# Editing a minibinder against a Sphingobium DUF736 protein

The target was a DUF736 domain-containing protein from Sphingobium.

Target sequence: MHIGKFRKVIGGYAGRLQTLSLDLDIRVLPAGRKASATAPDWHVVLARGDARIDVGCGWTRTSDKAGPFIALLLDCPSFSRPLRANLMRSDRNPADHALLWSRSLPRPREAQP

Starting binder sequence: SSRAEEERRIARRIEELLRRFRALAERGYPYAREALRQFREAFRRLRAGEGVEGEEERYRELRELLEEMSVLINHLESRAAEEEAAAAQ

Structure prediction before any mutation:
């Protein structure tokens, strides 16, 4: 399920997440100094001018078929569970990236016991 | 025109943000030096009218650049402050 349109920008990705209940301008920005090899490669924030609202994180992954993509984990206190989605380059519009959601997406590696 | 006046105000804000990127880069925080380089180049190109058709498009692109810079600099400064606070404990 496509739940967002994104574009590559300086320092990361910028886009809009749109679902039945969500309509958010977000940015996927590089993580700073990492504490471990499994720490997130990306932070996800709301694009609200001077506001700094962290809404999630991400990891760069590689698919044999699709090549590199970013596995995102979005969360907030009002969610009953984290939102898991993949940020992938669009085949139909090569300048664009799509945010793809599925109920069966696996946990990111960091969350494994 | 009022549009030209707004564009000058946006340009001044962009220059202020470039100084903040430079300050982080001089302190060695990740991504700040590369962001400074790319934003300075993007700003220079837009002021020269490269890749835009007319004054309205240039204004819109400058506003978008300012927003991109604002989000990233706030993020990087927040990460830097968190690192400093953690080191002080």
């Amino acid at each position: 399920m496509h739940i967002g349109k994104f574009r590559k920008v300086i320092g990361g990705y910028a886009g809009r997440l749109q679902t039945l209940s969500l309509d958010l301008d977000i940015r996927v920005l590089p993580a700073g100094r990492k504490a471990s090899a499994t720490a997130p490669d990306w932070h996800v924030v709301l694009a609200r001018g001077d506001a700094r609202i962290d809404v999630g994180c991400g990891w760069t992954r590689t698919s044999d078929k699709a090549g590199p993509f970013i596995a995102l984990l979005l969360d907030c206190p009002s969610f009953s569970r984290p939102l898991r989605a993949n940020l992938m380059r669009s085949d139909r519009n090569p300048a664009d990236h799509a945010l793809l959601w599925s109920r069966s997406l696996p946990r990111p590696r960091e969350a494994q016991p | 025109s009022s549009r030209a006046e707004e564009e000058r105000r946006i340009a001044r804000r962009i220059e202020e943000l470039l100084r903040r990127f430079r300050a982080l880069a001089e302190r060695g925080y990740p991504y700040a030096r590369e962001a400074l380089r790319q934003f300075r180049e993007a700003f220079r190109r837009l002021r020269a009218g490269e890749g835009v058709e007319g004054e309205e498009e240039r204004y819109r692109e400058l506003r978008e650049l300012l927003e991109e810079m604002s989000v990233l600099i706030n993020h990087l400064e927040s990460r830097a402050a968190e690192e400093e606070a953690a080191a002080a404990q």

All structures and changes in binding were computational predictions, not laboratory measurements.

## N74S

N74S was predicted to make little difference to binding, and the starting design remained the running best. Asn74, on the binder's third helix, only grazed the target's Asp50 and Arg52. Serine made no lasting contact, but there had apparently been little to lose.

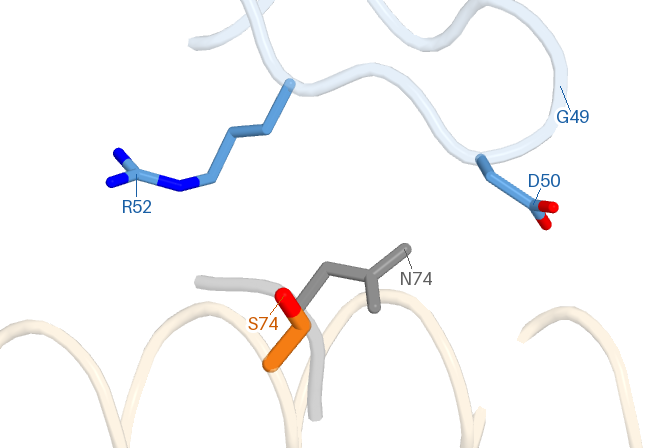
N74S near target Gly49, Asp50 and Arg52, with the old side chain gray, the new one orange and target residues blue. Throughout, dashed lines are the polar contacts of just the one model drawn; the text follows the consensus of the predictions, so the two can differ.

## P30M

When P30M was put into the binder, predicted affinity fell. Pro30, on the binder's second helix, had merely brushed target Arg33, and the variant could not be placed reliably. So faint a contact did not explain the loss, although proline's rigid ring may have helped shape the start of the helix.

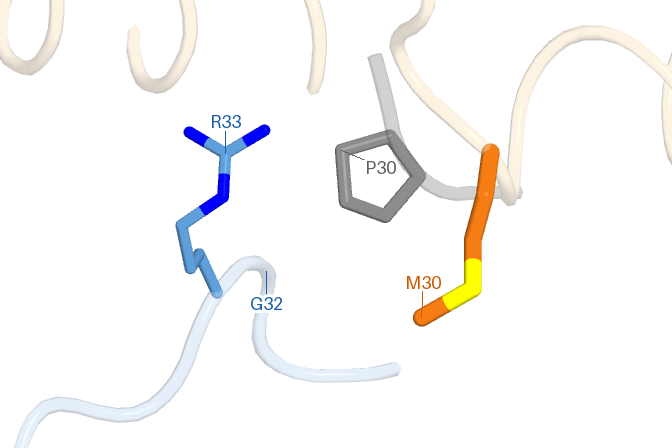
The P30M variant laid onto the earlier pose, beside target Gly32 and Arg33.

## G28W

With G28W applied, modelled binding stayed about level. Gly28, in a binder loop, scarcely reached target Arg33, whereas tryptophan lay against both Gly32 and Arg33. The added contact with this target loop brought no evident benefit, and the edit was not kept.

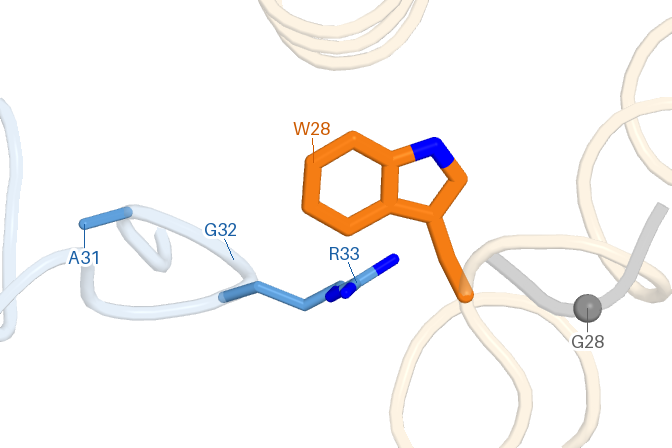
G28W near target Ala31, Gly32 and Arg33, with the old binder laid onto the new pose.

## Q38Y

For the Q38Y variant, the computed result was a large loss of binding relative to the running best. Gln38, on the binder's second helix, had rested against Ile10 in a target loop. With tyrosine, no dependable binding arrangement emerged, perhaps because a rigid ring could not fit where the flexible glutamine had.

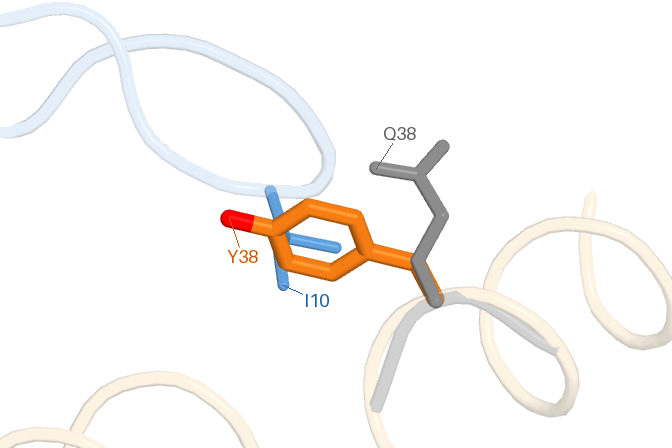
The Q38Y variant laid onto the earlier pose, beside target Ile10.

## H75K

H75K amounted to a large loss in predicted binding. The binder's His75, on the third helix, had packed against the target's strand residues Leu29 and His43 and hydrogen-bonded to the backbone of target Pro30. The lysine variant's placement was uncertain, suggesting that a flexible, charged chain was a poor substitute for a flat ring here.

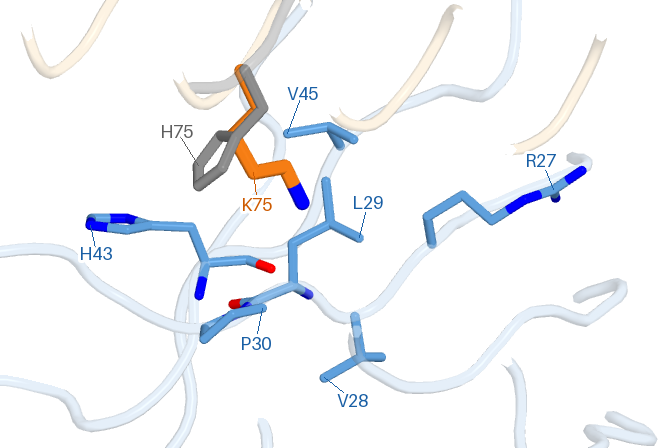
The H75K variant laid onto the earlier pose, near target Leu29, Pro30 and His43.

## V71Y

When V71Y was introduced, predicted affinity dropped. Val71, on the binder's third helix, had leaned on Arg27 in a target strand, and the variant yielded no trustworthy complex. Tyrosine was probably too large for the space that valine occupied.

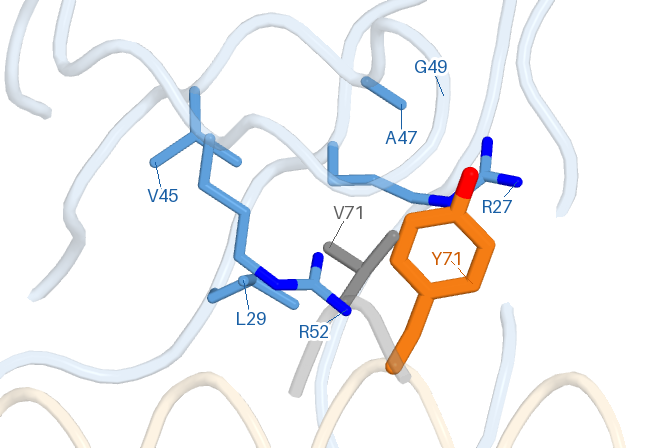
V71Y among target residues including Arg27, Leu29, Val45 and Ala47.

## E68D

Once E68D was applied, modelled binding rose sharply, and the variant became the running best. Glu68, on the binder's third helix, had formed a salt bridge with target Arg7 and packed against Val9. Aspartate kept both contacts and added a salt bridge to target Arg27. Being one methylene shorter, it apparently held its charge where both arginines could share it.

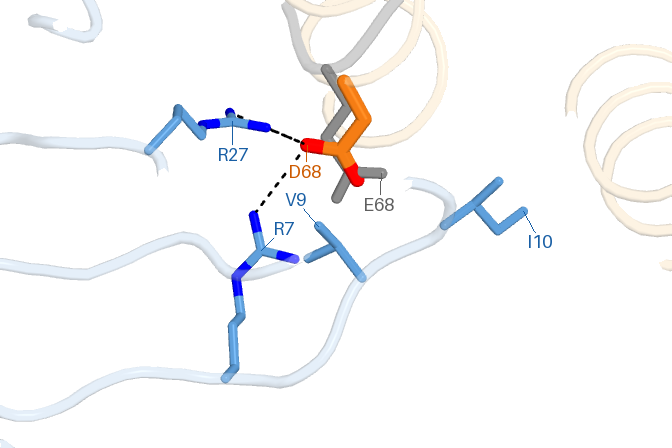
E68D with target Arg7, Val9, Ile10 and Arg27.

## R79L

The prediction for R79L was a gain in binding over the running best, and the edit was carried forward with E68D. Arg79, on the binder's third helix, had lain against target His43. Leucine met target Gly32 instead, while binder Leu72 gained a contact with target Gly11. Removing a positive charge near this arginine-rich surface may have helped, as may the altered packing.

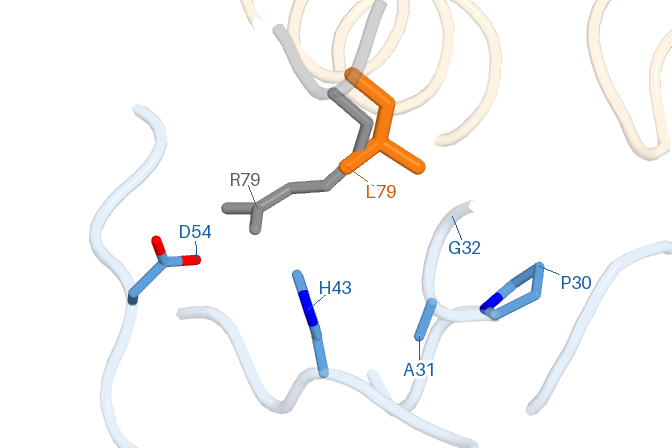
R79L near target Pro30, Gly32 and His43.

## H75Y

H75Y was a gain for predicted binding and joined E68D and R79L in the running best. Like histidine, binder Tyr75 packed against target Leu29 and His43 and hydrogen-bonded to the Pro30 backbone. It gave up a hydrogen bond that histidine had by then made to target Arg52, but formed one to His43 and added packing against Val45 and Arg52. The larger ring seemed to cover the target's strands more fully while still offering a polar group.

Elsewhere, binder Tyr31 gained a hydrogen bond to the backbone of target Ala31, and binder Val71 reached target Ala47. Target Ile10 gained binder Met69 as a partner and lost Phe39.

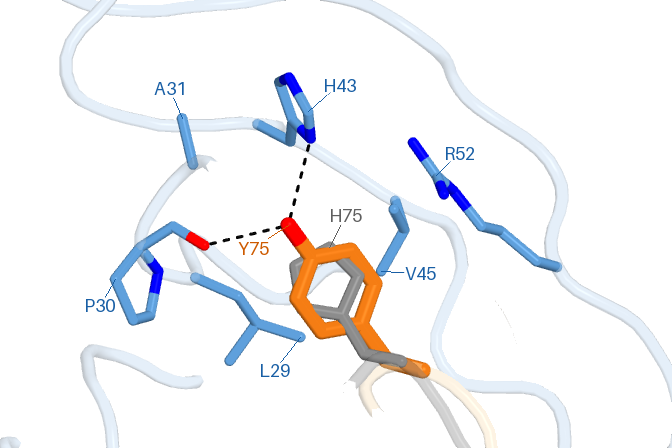
H75Y with target Leu29, Pro30, His43, Val45 and Arg52.

## E64W

Putting E64W into the binder lowered its predicted affinity. In the running best, Glu64 on the third helix lay against target Arg7 and formed a salt bridge with it. Tryptophan held no consistent contact, so the missing charge pair was a likely cause. Binder Met69 and Leu72 also left target Ile10, while Phe39 returned to it.

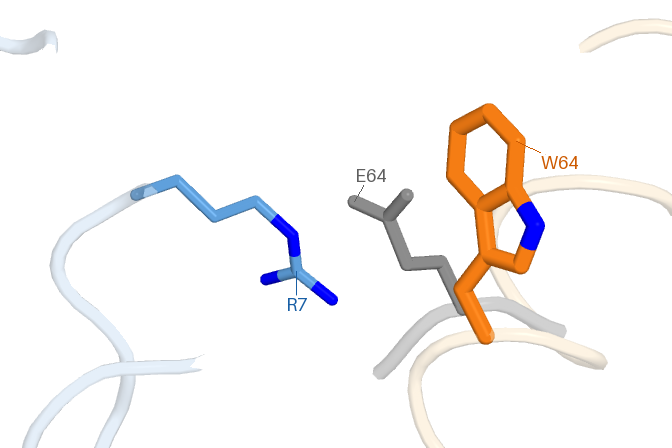
E64W beside target Arg7.

## E64L

With E64L applied, computed binding went down. Leucine could not form the salt bridge and only skimmed target Arg7, and Ile10 again exchanged binder Met69 and Leu72 for Phe39. A new salt bridge from binder Glu67 to target Arg27, and packing of binder Asn74 against target Gly49, evidently did not compensate.

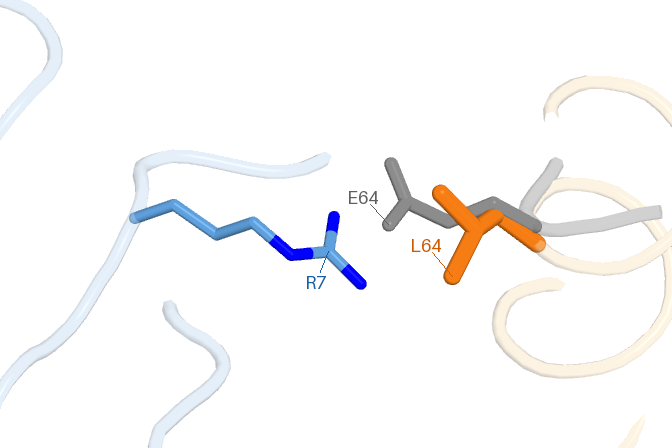
E64L beside target Arg7.

## A35L

For the A35L variant, predicted binding fell far below that of the running best. Ala35, on the binder's second helix, had hardly reached target Ile10. Leucine packed against it, as did binder Phe39, but Met69 and Leu72 lost their contacts there, and binder Tyr31 lost its hydrogen bond to target Ala31. The extra bulk probably displaced a better arrangement.

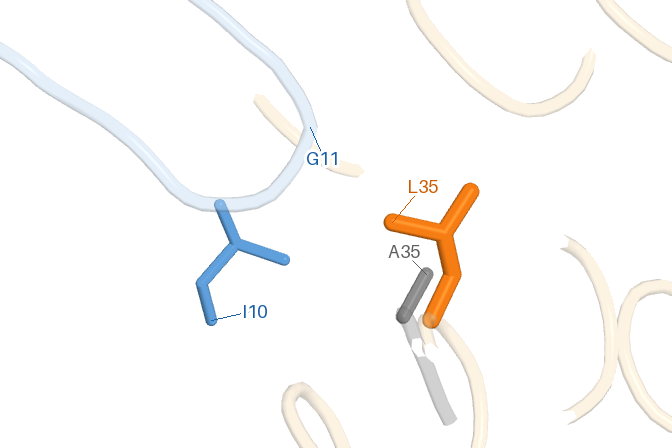
A35L next to target Ile10 and Gly11.

## V71D

V71D was a heavy loss for modelled binding. Binder Val71 had nestled against target Arg27 and Ala47, whereas the aspartate variant could not be positioned with confidence. Despite the nearby arginine, the site appeared to need nonpolar packing, and partly burying a carboxylate would have been costly.

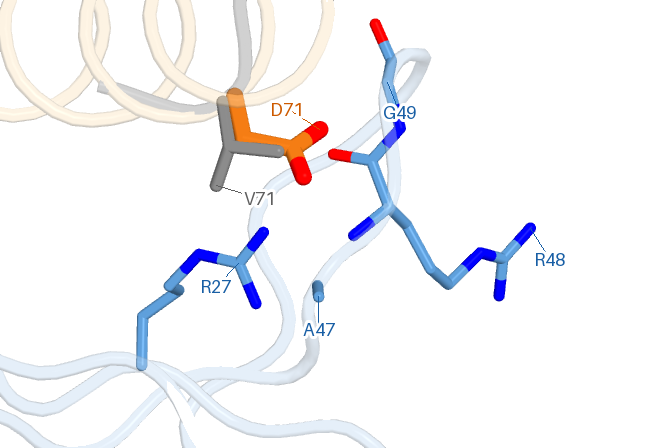
The V71D variant laid onto the earlier pose, near target Arg27 and Ala47.

## E64D

When E64D entered the binder, predicted affinity declined. Aspartate preserved the negative charge but lost glutamate's salt bridge and packing with target Arg7. The same shortening had helped at binder position 68, but here it seemingly left the charge out of reach.

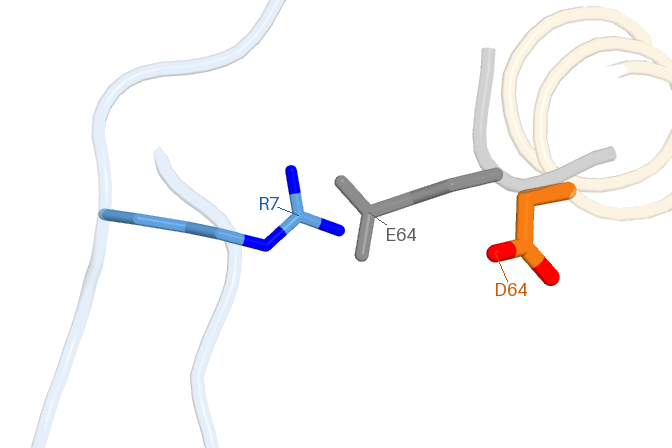
E64D beside target Arg7.

## N74H

With N74H in place, modelled binding weakened. In the running best, binder Asn74 hydrogen-bonded to the backbone of target Gly49, a contact absent from the starting design. Histidine traded this for packing against target Asp50, Ala51 and Arg52, apparently a poor exchange. Binder Glu64 also stopped packing against target Arg7, and binder Phe39 replaced Met69 and Leu72 at target Ile10.

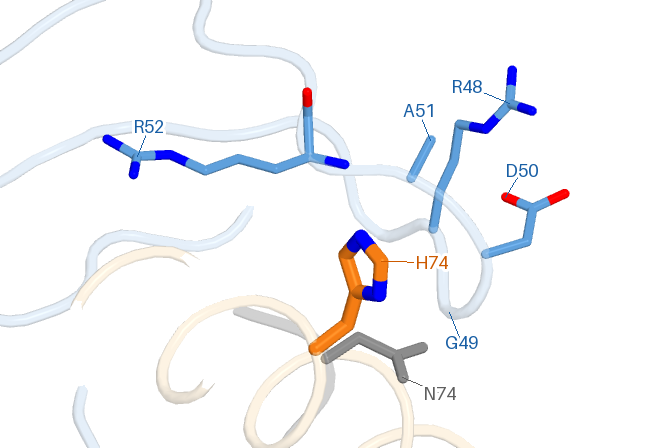
N74H with target Gly49, Asp50, Ala51 and Arg52.

## M69F

The computed result for M69F was much weaker binding than the running best. Both methionine and phenylalanine at this third-helix position touched target Ile10. However, binder Tyr31 lost its hydrogen bond to target Ala31, and binder Glu64 its packing against target Arg7. The stiff ring may have shifted the binder where the pliable methionine had adapted.

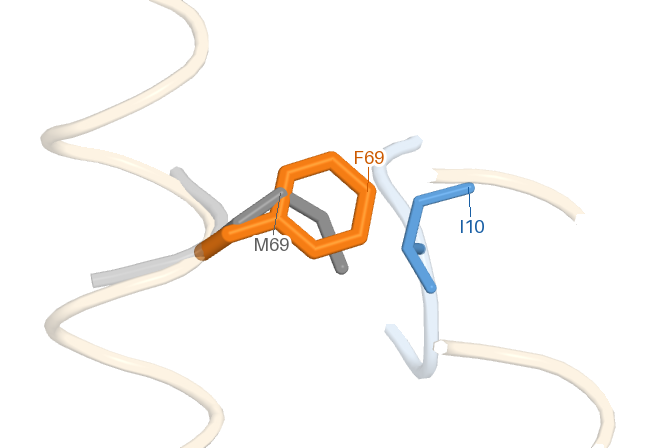
M69F next to target Ile10.

## V71I

V71I was roughly neutral for predicted binding and was not carried forward. Isoleucine retained valine's contacts with target Arg27 and Ala47 and added one with Arg48. Taken with the tyrosine and aspartate variants, this suggested a site suited to a modest, branched, nonpolar side chain.

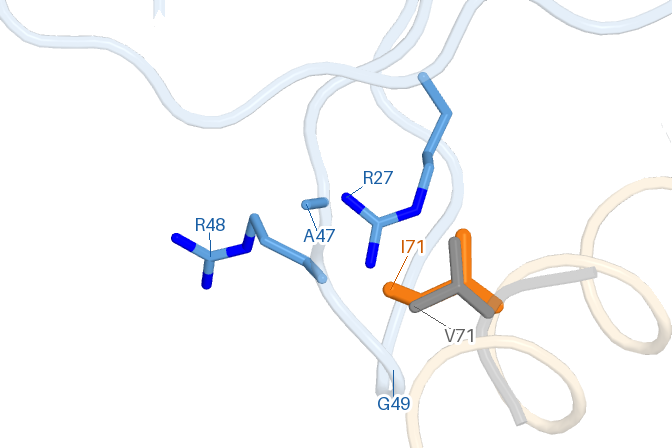
V71I with target Arg27, Ala47, Arg48 and Gly49.

## E68D, R79L and H75Y together

The overall best design combined E68D, R79L and H75Y. It was predicted to bind far better than the start, and its interface was modelled with confidence.

Final binder sequence: SSRAEEERRIARRIEELLRRFRALAERGYPYAREALRQFREAFRRLRAGEGVEGEEERYRELRELLEDMSVLINYLESLAAEEEAAAAQ

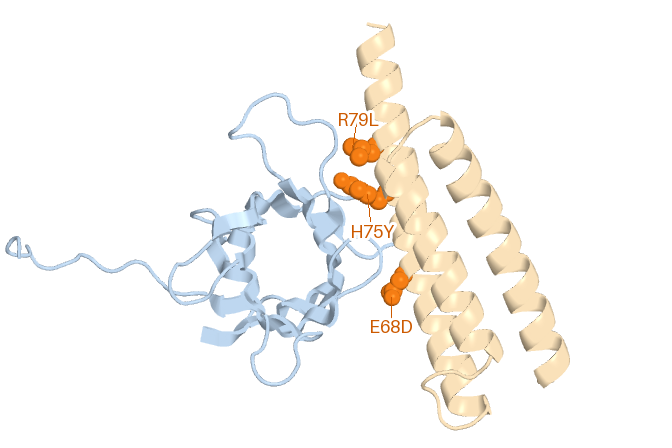
The final complex, with the target pale blue, the binder pale orange and the side chains changed by E68D, H75Y and R79L as orange spheres.

## What the target wanted from a binder

The predictions favored an interface carried mainly by the binder's third helix. Its acidic residues needed the appropriate reach: a short Asp68 to engage target Arg7 and Arg27, and a longer Glu64 to meet Arg7. Binder position 75 did best with a hydrogen-bonding aromatic ring over target Leu29, His43 and Val45, and position 71 with valine or isoleucine. Binder Asn74 supplied a hydrogen bond to the target backbone. Leucine was preferred to arginine at binder position 79, although it was not among the final design's main contacts.

Around target Ile10, the predictions favored the binder's small Ala35 and flexible Gln38 and Met69, alongside Leu72. They argued against added bulk at binder positions 35, 38 and 69, tyrosine or aspartate at 71, histidine at 74, lysine at 75 and methionine in place of Pro30. A new contact alone was no assurance of better predicted binding, particularly when established ones were lost.